The target is an ABM domain-containing protein.

Target sequence: MTNFGLFVRFTLREGAGEAFDALMRETTAAIQAHEPGTLVYACHQVEGAPNERIFYELYADLDAFEEHERQPHTQHFLAERTKHVEKTEVDRLQPYAGKYPTGDEA

Starting nanobody, numbered sequentially along the chain: QVQLVESGGGLVQPGGSLRLSCAASGFTFSGFMFSWVRQAPGEGFEWVSSIGYSGHVYDGDSAKGRFTTSRDDAKNTLYLQMSNLQPEDTGVYYCATGYGAGDINAFDSWGQGTQVTVSS

Folding the sequences together gives this model.
């Protein structure tokens, strides 16, 4: 099993932060409810950069990532975020070391 | 280096069909999601479709009912079969890699594009 990770930096359109964050609270609630294969989905505001957001995402494997992509809540997020996001930068990550919550593997 | 090269564009009459290809090199094709994006003259980019590594297809509004996206991992090639083409489909068609079906801002490697012109 090979974990699949993404690092995502969003540059938001002027004034879009509140709407984007509300969308993400909805989306992450659905991820938590329906996606056992999504091990981490963490959304961050960036100190000193009010129009930036950074996500760290970790999936059990590529099948888990594709399951995440097929979810209705994910398709909704992907469609709606284009209204709020000026630029998206994505890096594919391979975990090689780390500390995770006790009892969980990632 | 990731390289994507589109081909198969051309001039076609309304109602006609074209099959676009995107040849990929410089990486292992089977682990990636791919997308088709188009740009009409004087317009912004429009997402056409995406296909996941397992073959699941995500269609944009322009693709539903008329376009079929497929992949052949043995040939490192992505396909877009377009049918019932109309003048509104005229534009440059690009293939791209990246994650986030439908979010063009998330795509990170793009081909140079192939011109599709639908004209009577």
């Amino acid at each position: 099993m090979t974990n699949f990770g993404l690092f995502v930096r969003f540059t938001l359109r002027e004034g879009a932060g509140e709407a984007f964050d509300a969308l993400m609270r909805e989306t992450t609630a659905a991820i938590q409810a329906h996606e056992p294969g999504t091990l981490v989905y963490a959304c961050h505001q960036v100190e000193g950069a009010p129009n930036e957001r950074i996500f760290y995402e970790l999936y059990a494997d590529l099948d888990a990532f594709e399951e995440h992509e097929r979810q209705p809540h994910t398709q909704h997020f992907l469609a709606e975020r284009t209204k709020h996001v000026e630029k998206t930068e994505v890096d594919r990550l391979q975990p090689y070391a780390g500390k995770y919550p006790t009892g969980d593997e990632a | 280096q990731v390289q994507l090269v589109e081909s198969g564009g051309g001039l076609v009459q309304p109602g006609g069909s074209l099959r676009l290809s995107c040849a990929a090199s410089g990486f292992t094709f089977s682990g990636f999601m791919f997308s088709w994006v188009r740009q009409a003259p004087g317009e912004g980019f429009e997402w056409v479709s995406s296909i996941g590594y397992s073959g699941h297809v995500y269609d944009g509004d322009s693709a539903k009912g008329r376009f079929t996206t497929s992949r052949d991992d043995a040939k490192n090639t992505l396909y877009l079969q377009m049918s019932n083409l109309q003048p509104e489909d005229t534009g440059v068609y690009y293939c791209a890699t990246g994650y986030g079906a439908g979010d063009i801002n998330a795509f990170d490697s793009w081909g140079q594009g192939t011109q599709v012109t639908v004209s009577s």

Every structure and binding effect described here is computed, not measured.

## Variant 1: positions 55 and 105

We begin with Gly55Ser + Asn105Arg. The binder's Gly55, in CDR2, has no lasting contact with the target, and Asn105, in CDR3, only grazes the target's Val85, Glu86 and Thr88. The pair is predicted to harm binding, so the starting design remains the baseline. The variant cannot be placed reliably on the target, leaving no new contacts to interpret and no way to separate the substitutions.

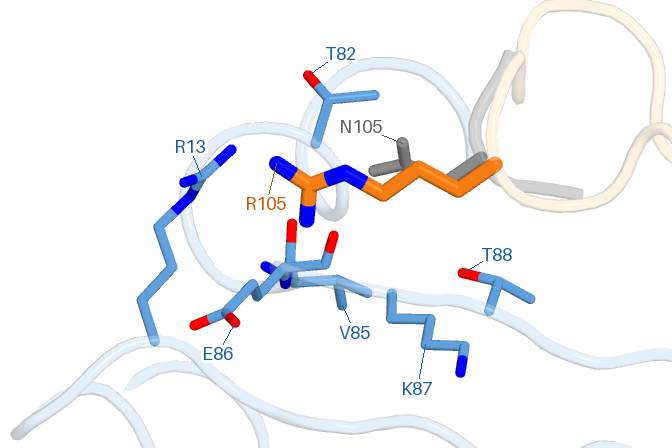
Asn105Arg overlaid on the baseline pose near the target's Val85, Glu86 and Thr88, with the old side chain gray, the new one orange and target residues blue. These views use one predicted model apiece and draw its polar contacts as dashes; a bond that most other predictions lack is treated as absent in the text.

## Variant 2: positions 53, 58 and 99

Tyr53Arg + Tyr58Trp + Tyr99Lys replaces three binder tyrosines. In CDR2, Tyr53 lies against the target's Leu62, Asp63 and Glu66, hydrogen-bonding to Asp63, while Tyr58 rests on Glu69 and Arg70. In CDR3, Tyr99 covers the target's Phe4, Leu6 and Phe65 and hydrogen-bonds to Arg92.

This mutant should bind less avidly than the baseline. Its pose is uncertain, but putting charges where rings covered hydrophobic surface is a plausible cost.

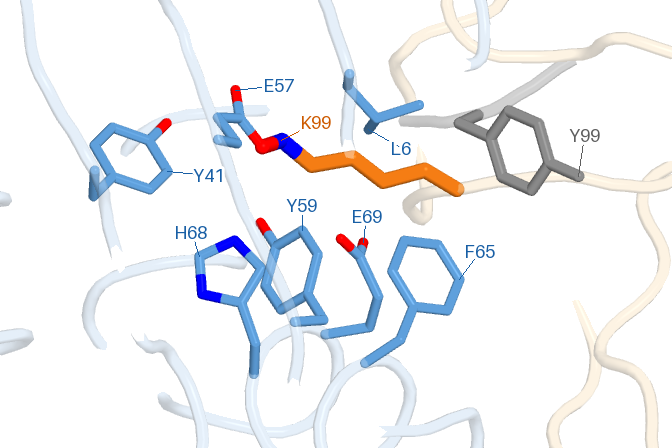
Tyr99Lys with target residues including Leu6, Phe65 and Glu69.

## Variant 3: positions 58, 105 and 106

Tyr58Gln + Asn105Gln + Ala106Val removes the ring lying on the target's Glu69 and Arg70, lengthens the loosely engaged Asn105 and enlarges Ala106, which sits against the target's Thr88. In the model this makes for a worse binder. No dependable pose emerges; lost ring packing or crowding at Thr88 could contribute.

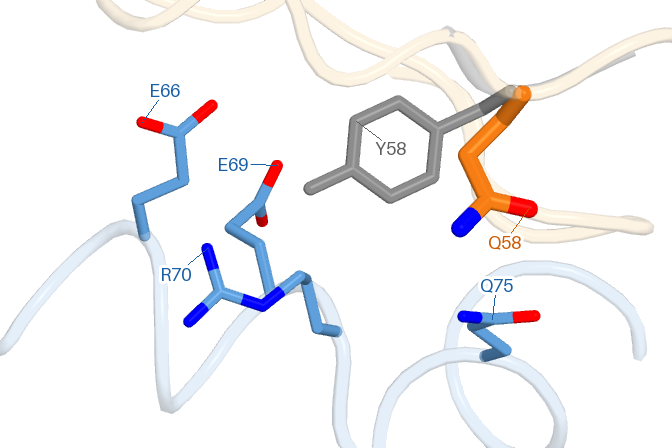
Tyr58Gln overlaid on the baseline pose beside the target's Glu69 and Arg70.

## Variant 4: positions 52 and 58

Gly52Asn + Tyr58Met adds a side chain where CDR2 brushes the target's Glu66 and swaps the ring on Glu69 and Arg70 for a flexible chain. This form is expected to grip less tightly, and its placement is unresolved. Methionine may be a poor stand-in for a flat ring, or position 52 may have little room.

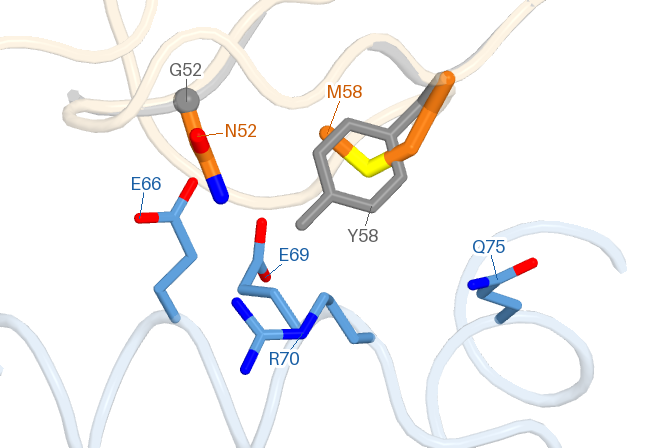
Gly52Asn + Tyr58Met overlaid on the baseline pose near the target's Glu66, Glu69 and Arg70.

## Variant 5: positions 53 and 105

Tyr53Ser + Asn105Phe shrinks the residue lying on the target's Leu62, Asp63 and Glu66 and puts a ring where asparagine skims Val85, Glu86 and Thr88. The calculation suggests poorer binding, with no trustworthy pose. Serine probably cannot cover the surface that tyrosine does, though the phenylalanine may also matter.

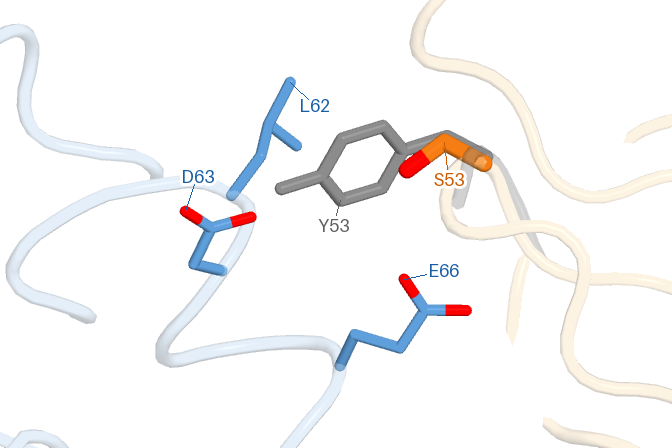
Tyr53Ser overlaid on the baseline pose with the target's Leu62, Asp63 and Glu66.

## Variant 6: positions 101 and 108

Ala101Ser + Asp108Gln changes two lightly engaged CDR3 residues. Ala101 just reaches the target's Glu69 and Leu78, and Asp108 grazes Val90. The pair is predicted to benefit binding and becomes the baseline.

Ser101 now hydrogen-bonds to the target's Gln75, and Gln108 to the backbone of Val90. A small hydroxyl and a longer, neutral amide seem to turn near misses into polar contacts, though their separate shares are unknown.

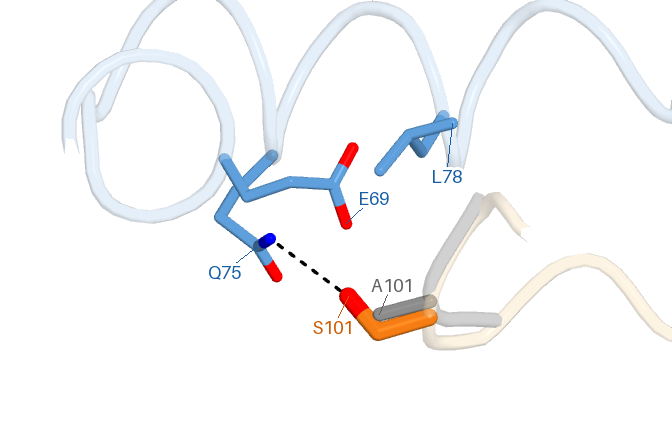
Ala101Ser with the target's Glu69, Gln75 and Leu78.

## Variant 7: positions 31, 99 and 100

Next is Gly31Tyr + Tyr99Phe + Gly100Thr. In CDR1, the backbone of Gly31 hydrogen-bonds to the target's Arg92. Tyr99 also bonds to Arg92 and lies against it, Phe4, Leu6 and Phe65, while Gly100 skims the target's Glu69, Leu78 and Arg81. This mutant should bind far more avidly than the baseline, and all three substitutions are carried forward.

Tyr31 keeps the backbone bond and lays its ring against Arg92. Phe99, lacking the hydroxyl, loses its hydrogen bond and sits against Leu6, Val90 and Arg92, and Thr100 meets Leu78. The binder's Met33 now reaches Phe65, while Tyr53 gains Phe4 and Phe65 and gives up its bond to the Asp63 backbone. Fuller coverage of hydrophobic surface likely outweighs the lost bonds, but no single substitution can take the credit.

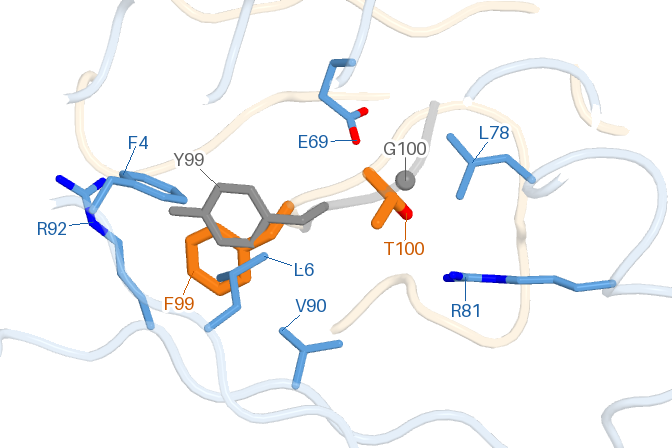
Tyr99Phe + Gly100Thr among target residues including Leu6, Leu78, Val90 and Arg92.

## Variant 8: positions 30 and 58

Ser30Asn + Tyr58Phe alters a CDR1 serine that grazes the target's Arg92 and removes the hydroxyl from the ring now lying on Glu69, Arg70 and Gln75. The prediction is a worse binder, so the baseline stays.

Phe58 keeps the same neighbors, and Asn30 adds a hydrogen bond from its backbone to Arg92. The contacts do not explain the decline.

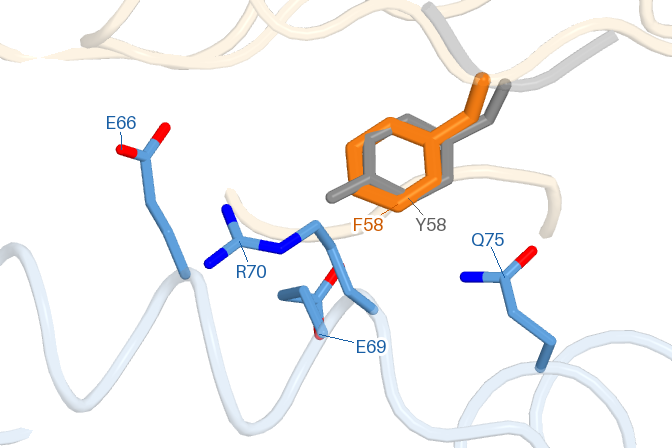
Tyr58Phe beside the target's Glu69, Arg70 and Gln75.

## Variant 9: positions 31, 33 and 53

Tyr31Trp + Met33Glu + Tyr53Trp changes the ring on the target's Arg92, the methionine on Phe65, and the ring against Phe4, Leu62, Phe65 and Glu66. This form is predicted to grip far less tightly and finds no convincing pose. A carboxylate beside Phe65 would be costly to bury, and the tryptophans may be too bulky.

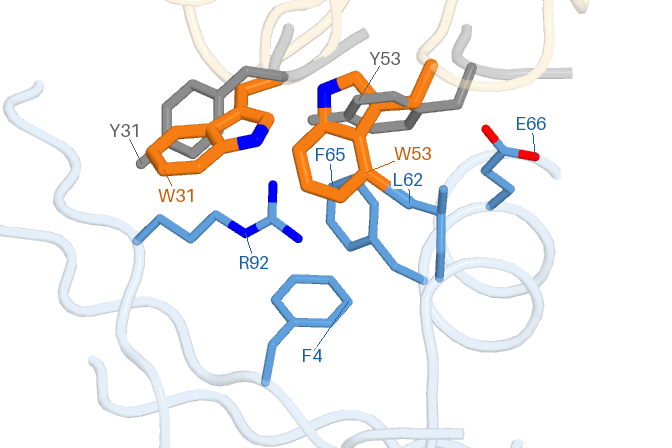
Tyr31Trp + Tyr53Trp with the target's Phe4, Leu62, Phe65, Glu66 and Arg92.

## Variant 10: positions 54 and 103

In Ser54Gly + Asp103Glu, the outgoing serine bonds to the target's Glu66 through both backbone and side chain. The aspartate forms a salt bridge with the target's Arg81 and rests against it and Thr82. The computation suggests much poorer binding, with the pose in doubt. Glycine has no hydroxyl for Glu66, and glutamate, despite keeping the charge, may overshoot the salt bridge.

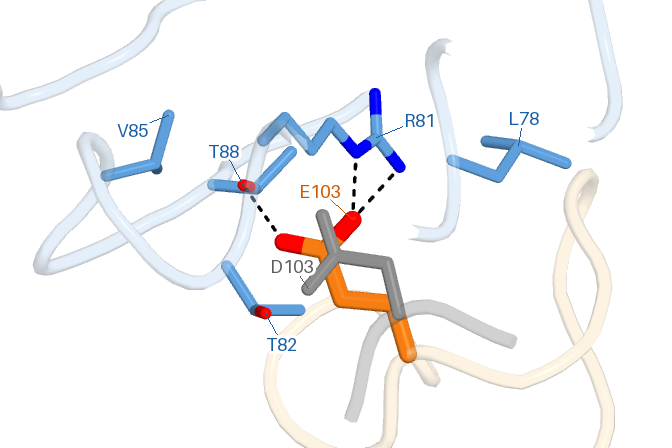
Asp103Glu near the target's Arg81 and Thr82.

## Variant 11: positions 53 and 99

Tyr53Arg + Phe99Ile replaces the ring on the target's Phe4, Leu62, Phe65 and Glu66 and the one on Leu6, Val90 and Arg92. This is predicted to be very harmful, and no reliable complex results. Arginine could in principle pair with Glu66, but probably suits the hydrophobic neighbors poorly, while isoleucine lacks phenylalanine's flat face.

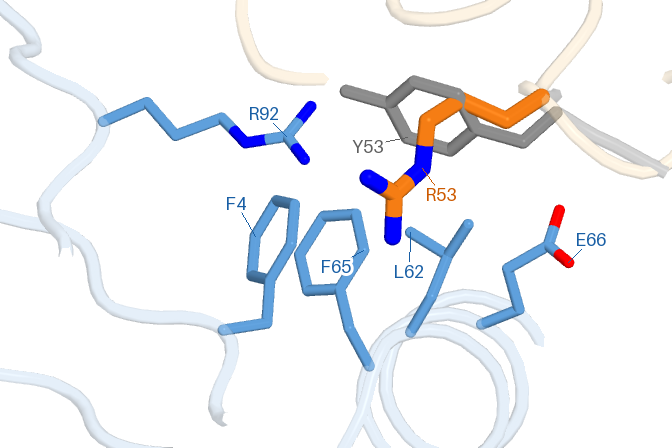
Tyr53Arg overlaid on the baseline pose with the target's Phe4, Leu62, Phe65 and Glu66.

## Variant 12: positions 100, 101 and 108

Thr100Gly + Ser101Pro + Gln108Asp restores two starting residues and introduces a proline. Thr100 touches the target's Leu78, Ser101 bonds to Gln75 and, through its own backbone, to Glu69, and Gln108 bonds to the Val90 backbone.

This mutant should bind far less avidly than the baseline, and its placement is unclear. Proline has neither a hydroxyl nor a backbone NH, and the reversions presumably give up the Leu78 and Val90 contacts.

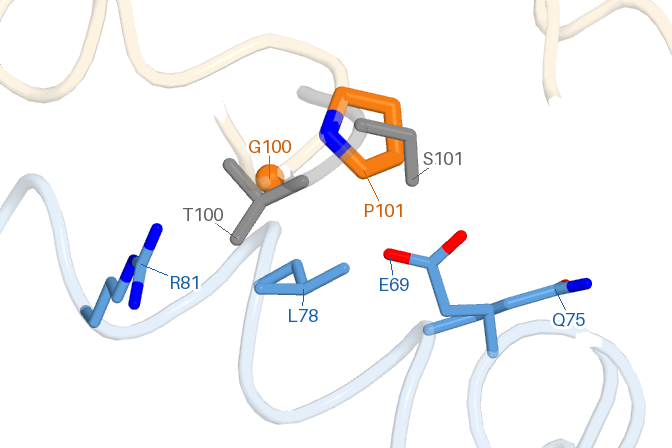
Thr100Gly + Ser101Pro with the target's Glu69, Gln75, Leu78 and Arg81.

## Variant 13: positions 53, 54 and 99

Tyr53Asn + Ser54Trp + Phe99Tyr changes both CDR2 residues bonded to the target's Glu66 and returns a hydroxyl to the ring on Leu6, Val90 and Arg92. The model makes this a much worse binder, without a credible pose. Earlier baselines accommodated Tyr99, so I suspect the lost ring at 53 or the bulk at 54, though neither is isolated.

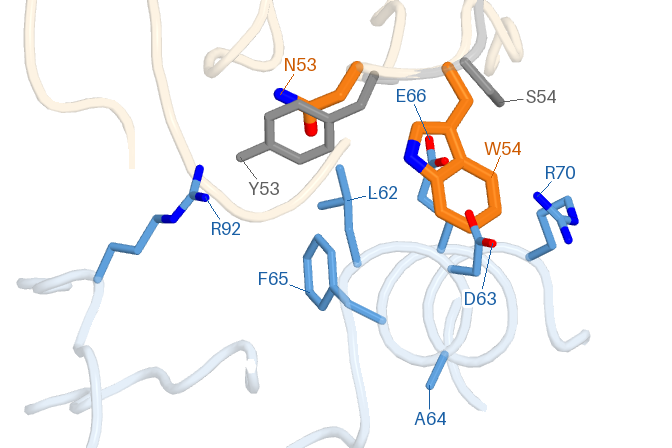
Tyr53Asn + Ser54Trp overlaid on the baseline pose near the target's Leu62, Phe65 and Glu66.

## Variant 14: positions 52 and 53

Gly52Leu + Tyr53Gln enlarges the glycine brushing the target's Glu66 and puts an amide in place of the ring on Phe4, Leu62 and Phe65. The expected grip is far weaker, and the binder has no well-defined position. Leucine may crowd the loop, and glutamine would cover the hydrophobic patch poorly.

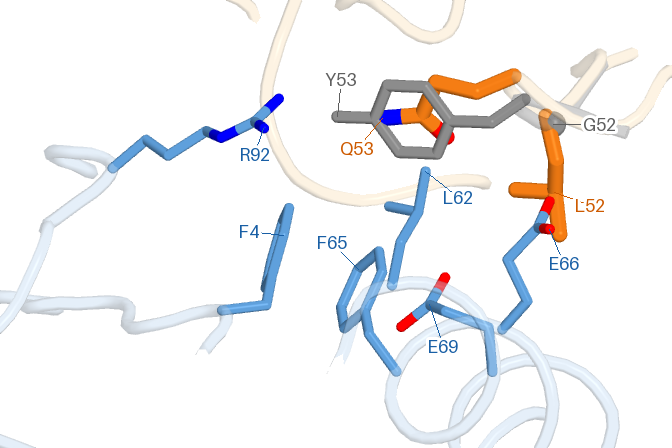
Gly52Leu + Tyr53Gln overlaid on the baseline pose near the target's Phe4, Leu62, Phe65 and Glu66.

## Variant 15: positions 101 and 105

Ser101Leu + Asn105Tyr replaces the serine bonded to the target's Glu69 and Gln75, and the asparagine that in this baseline bonds to the Val85 backbone. The prediction points to much poorer binding, with an unreliable pose. Both sites may need compact polar side chains, and leucine cannot supply the bond to Gln75.

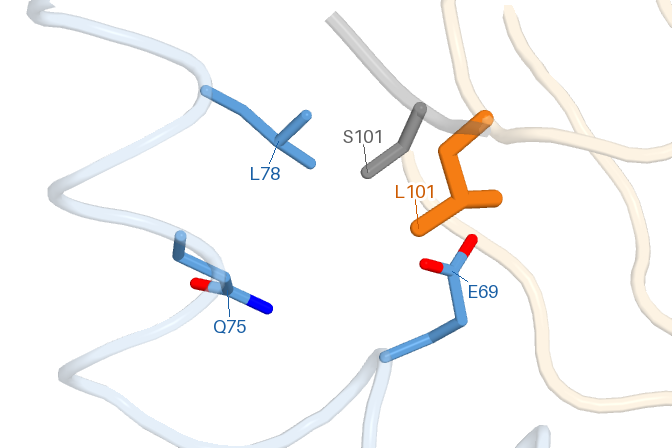
Ser101Leu with the target's Glu69, Gln75 and Leu78.

## Variant 16: positions 52 and 53

Gly52Arg + Tyr53Met places a long cation where glycine skims the target's Glu66, and a flexible chain where tyrosine meets Phe4, Leu62 and Phe65. The pair is predicted to harm binding severely, leaving the pose undetermined. Nearby acid evidently does not guarantee that arginine helps: it may not fit, or hydrophobicity alone may not replace the ring.

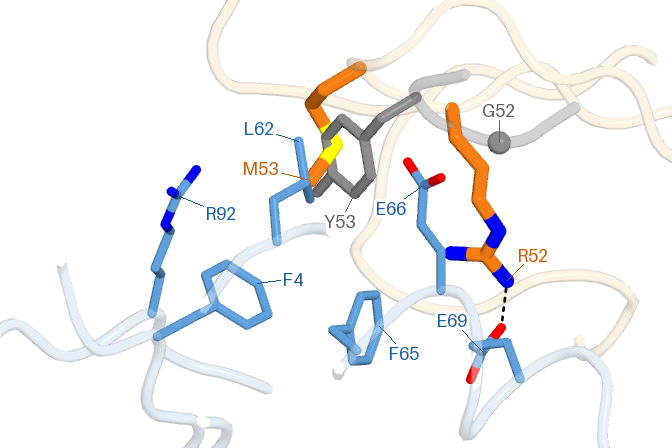
Gly52Arg + Tyr53Met with target residues including Phe65, Glu66 and Glu69.

## Variant 17: positions 31, 58 and 102

Tyr31His + Tyr58Phe + Gly102Gln alters the rings on the target's Arg92 and on Glu69, Arg70 and Gln75, along with a CDR3 glycine that makes no persistent contact. This mutant should bind far less avidly than the baseline.

Gln102 bonds to the side chain and backbone of the target's Gln75 and touches Leu78 and Ala79, and Thr100 gains a bond to Glu69. However, His31 keeps only its backbone bond to Arg92, Phe58 loses Glu69, and Tyr53 loses Phe4. The lost ring packing may matter more than the added hydrogen bonds.

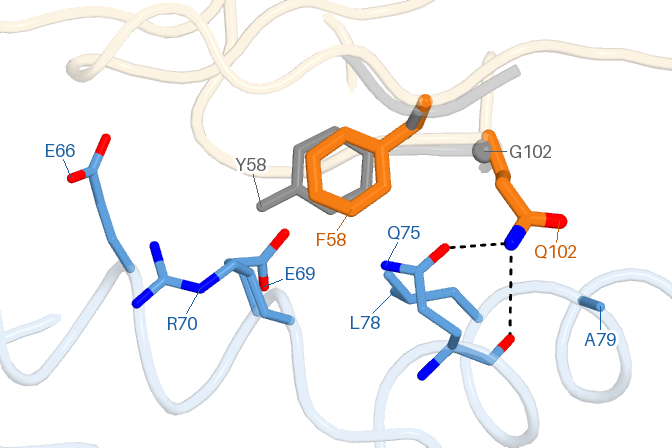
Tyr58Phe + Gly102Gln with target residues including Arg70, Gln75, Leu78 and Ala79.

## Variant 18: positions 56 and 101

His56Arg + Ser101Ala replaces the CDR2 histidine lying against the target's Arg70 and removes the hydroxyl bonded to Gln75. This makes for a much worse predicted binder, with no secure pose. Arginine may be repelled by Arg70, and alanine cannot keep the Gln75 bond.

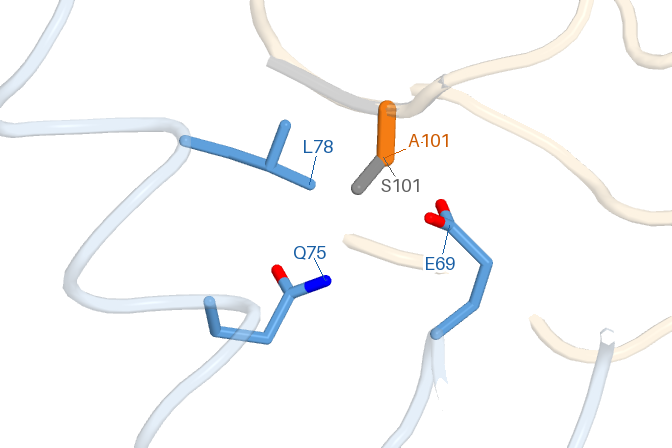
Ser101Ala overlaid on the baseline pose with the target's Glu69, Gln75 and Leu78.

## What this target wants from a binder

The best design is variant 7, carrying Gly31Tyr + Tyr99Phe + Gly100Thr + Ala101Ser + Asp108Gln. It is predicted to bind far better than the start, with a confidently modelled interface.

Final sequence: QVQLVESGGGLVQPGGSLRLSCAASGFTFSYFMFSWVRQAPGEGFEWVSSIGYSGHVYDGDSAKGRFTTSRDDAKNTLYLQMSNLQPEDTGVYYCATGFTSGDINAFQSWGQGTQVTVSS

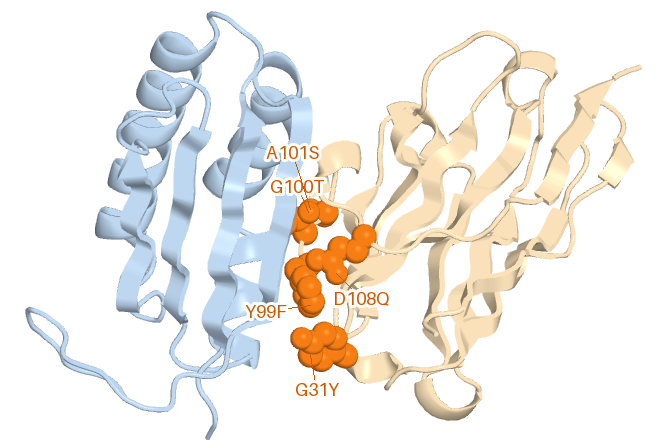
The final complex, with the target pale blue, the binder pale orange and the side chains that differ from the start as orange spheres.

The predictions favor hydrophobic cover over the target's Phe4, Leu6, Leu62, Phe65 and Val90, supplied by the binder's Tyr53, Phe99 and Met33. They also favor flat rings against the target's arginines: Tyr31 and Phe99 at Arg92, and His56 and Tyr58 at Arg70. Thr100 and Ala106 add small contacts with the target's Leu78 and Thr88.

Around these, the models favor polar side chains of the right reach. The binder's Ser54 serves the target's Glu66, Ser101 serves Glu69 and Gln75, and Asp103 pairs with Arg81, while the amides of Asn105 and Gln108 reach the backbone at Val85 and Val90.

The predictions argue against replacing Tyr53 or Tyr58, enlarging Gly52 or Asn105, putting charge on the hydrophobic patch, or trading ring packing for extra hydrogen bonds. Every variant changed several residues at once, so these preferences for individual positions remain inferences.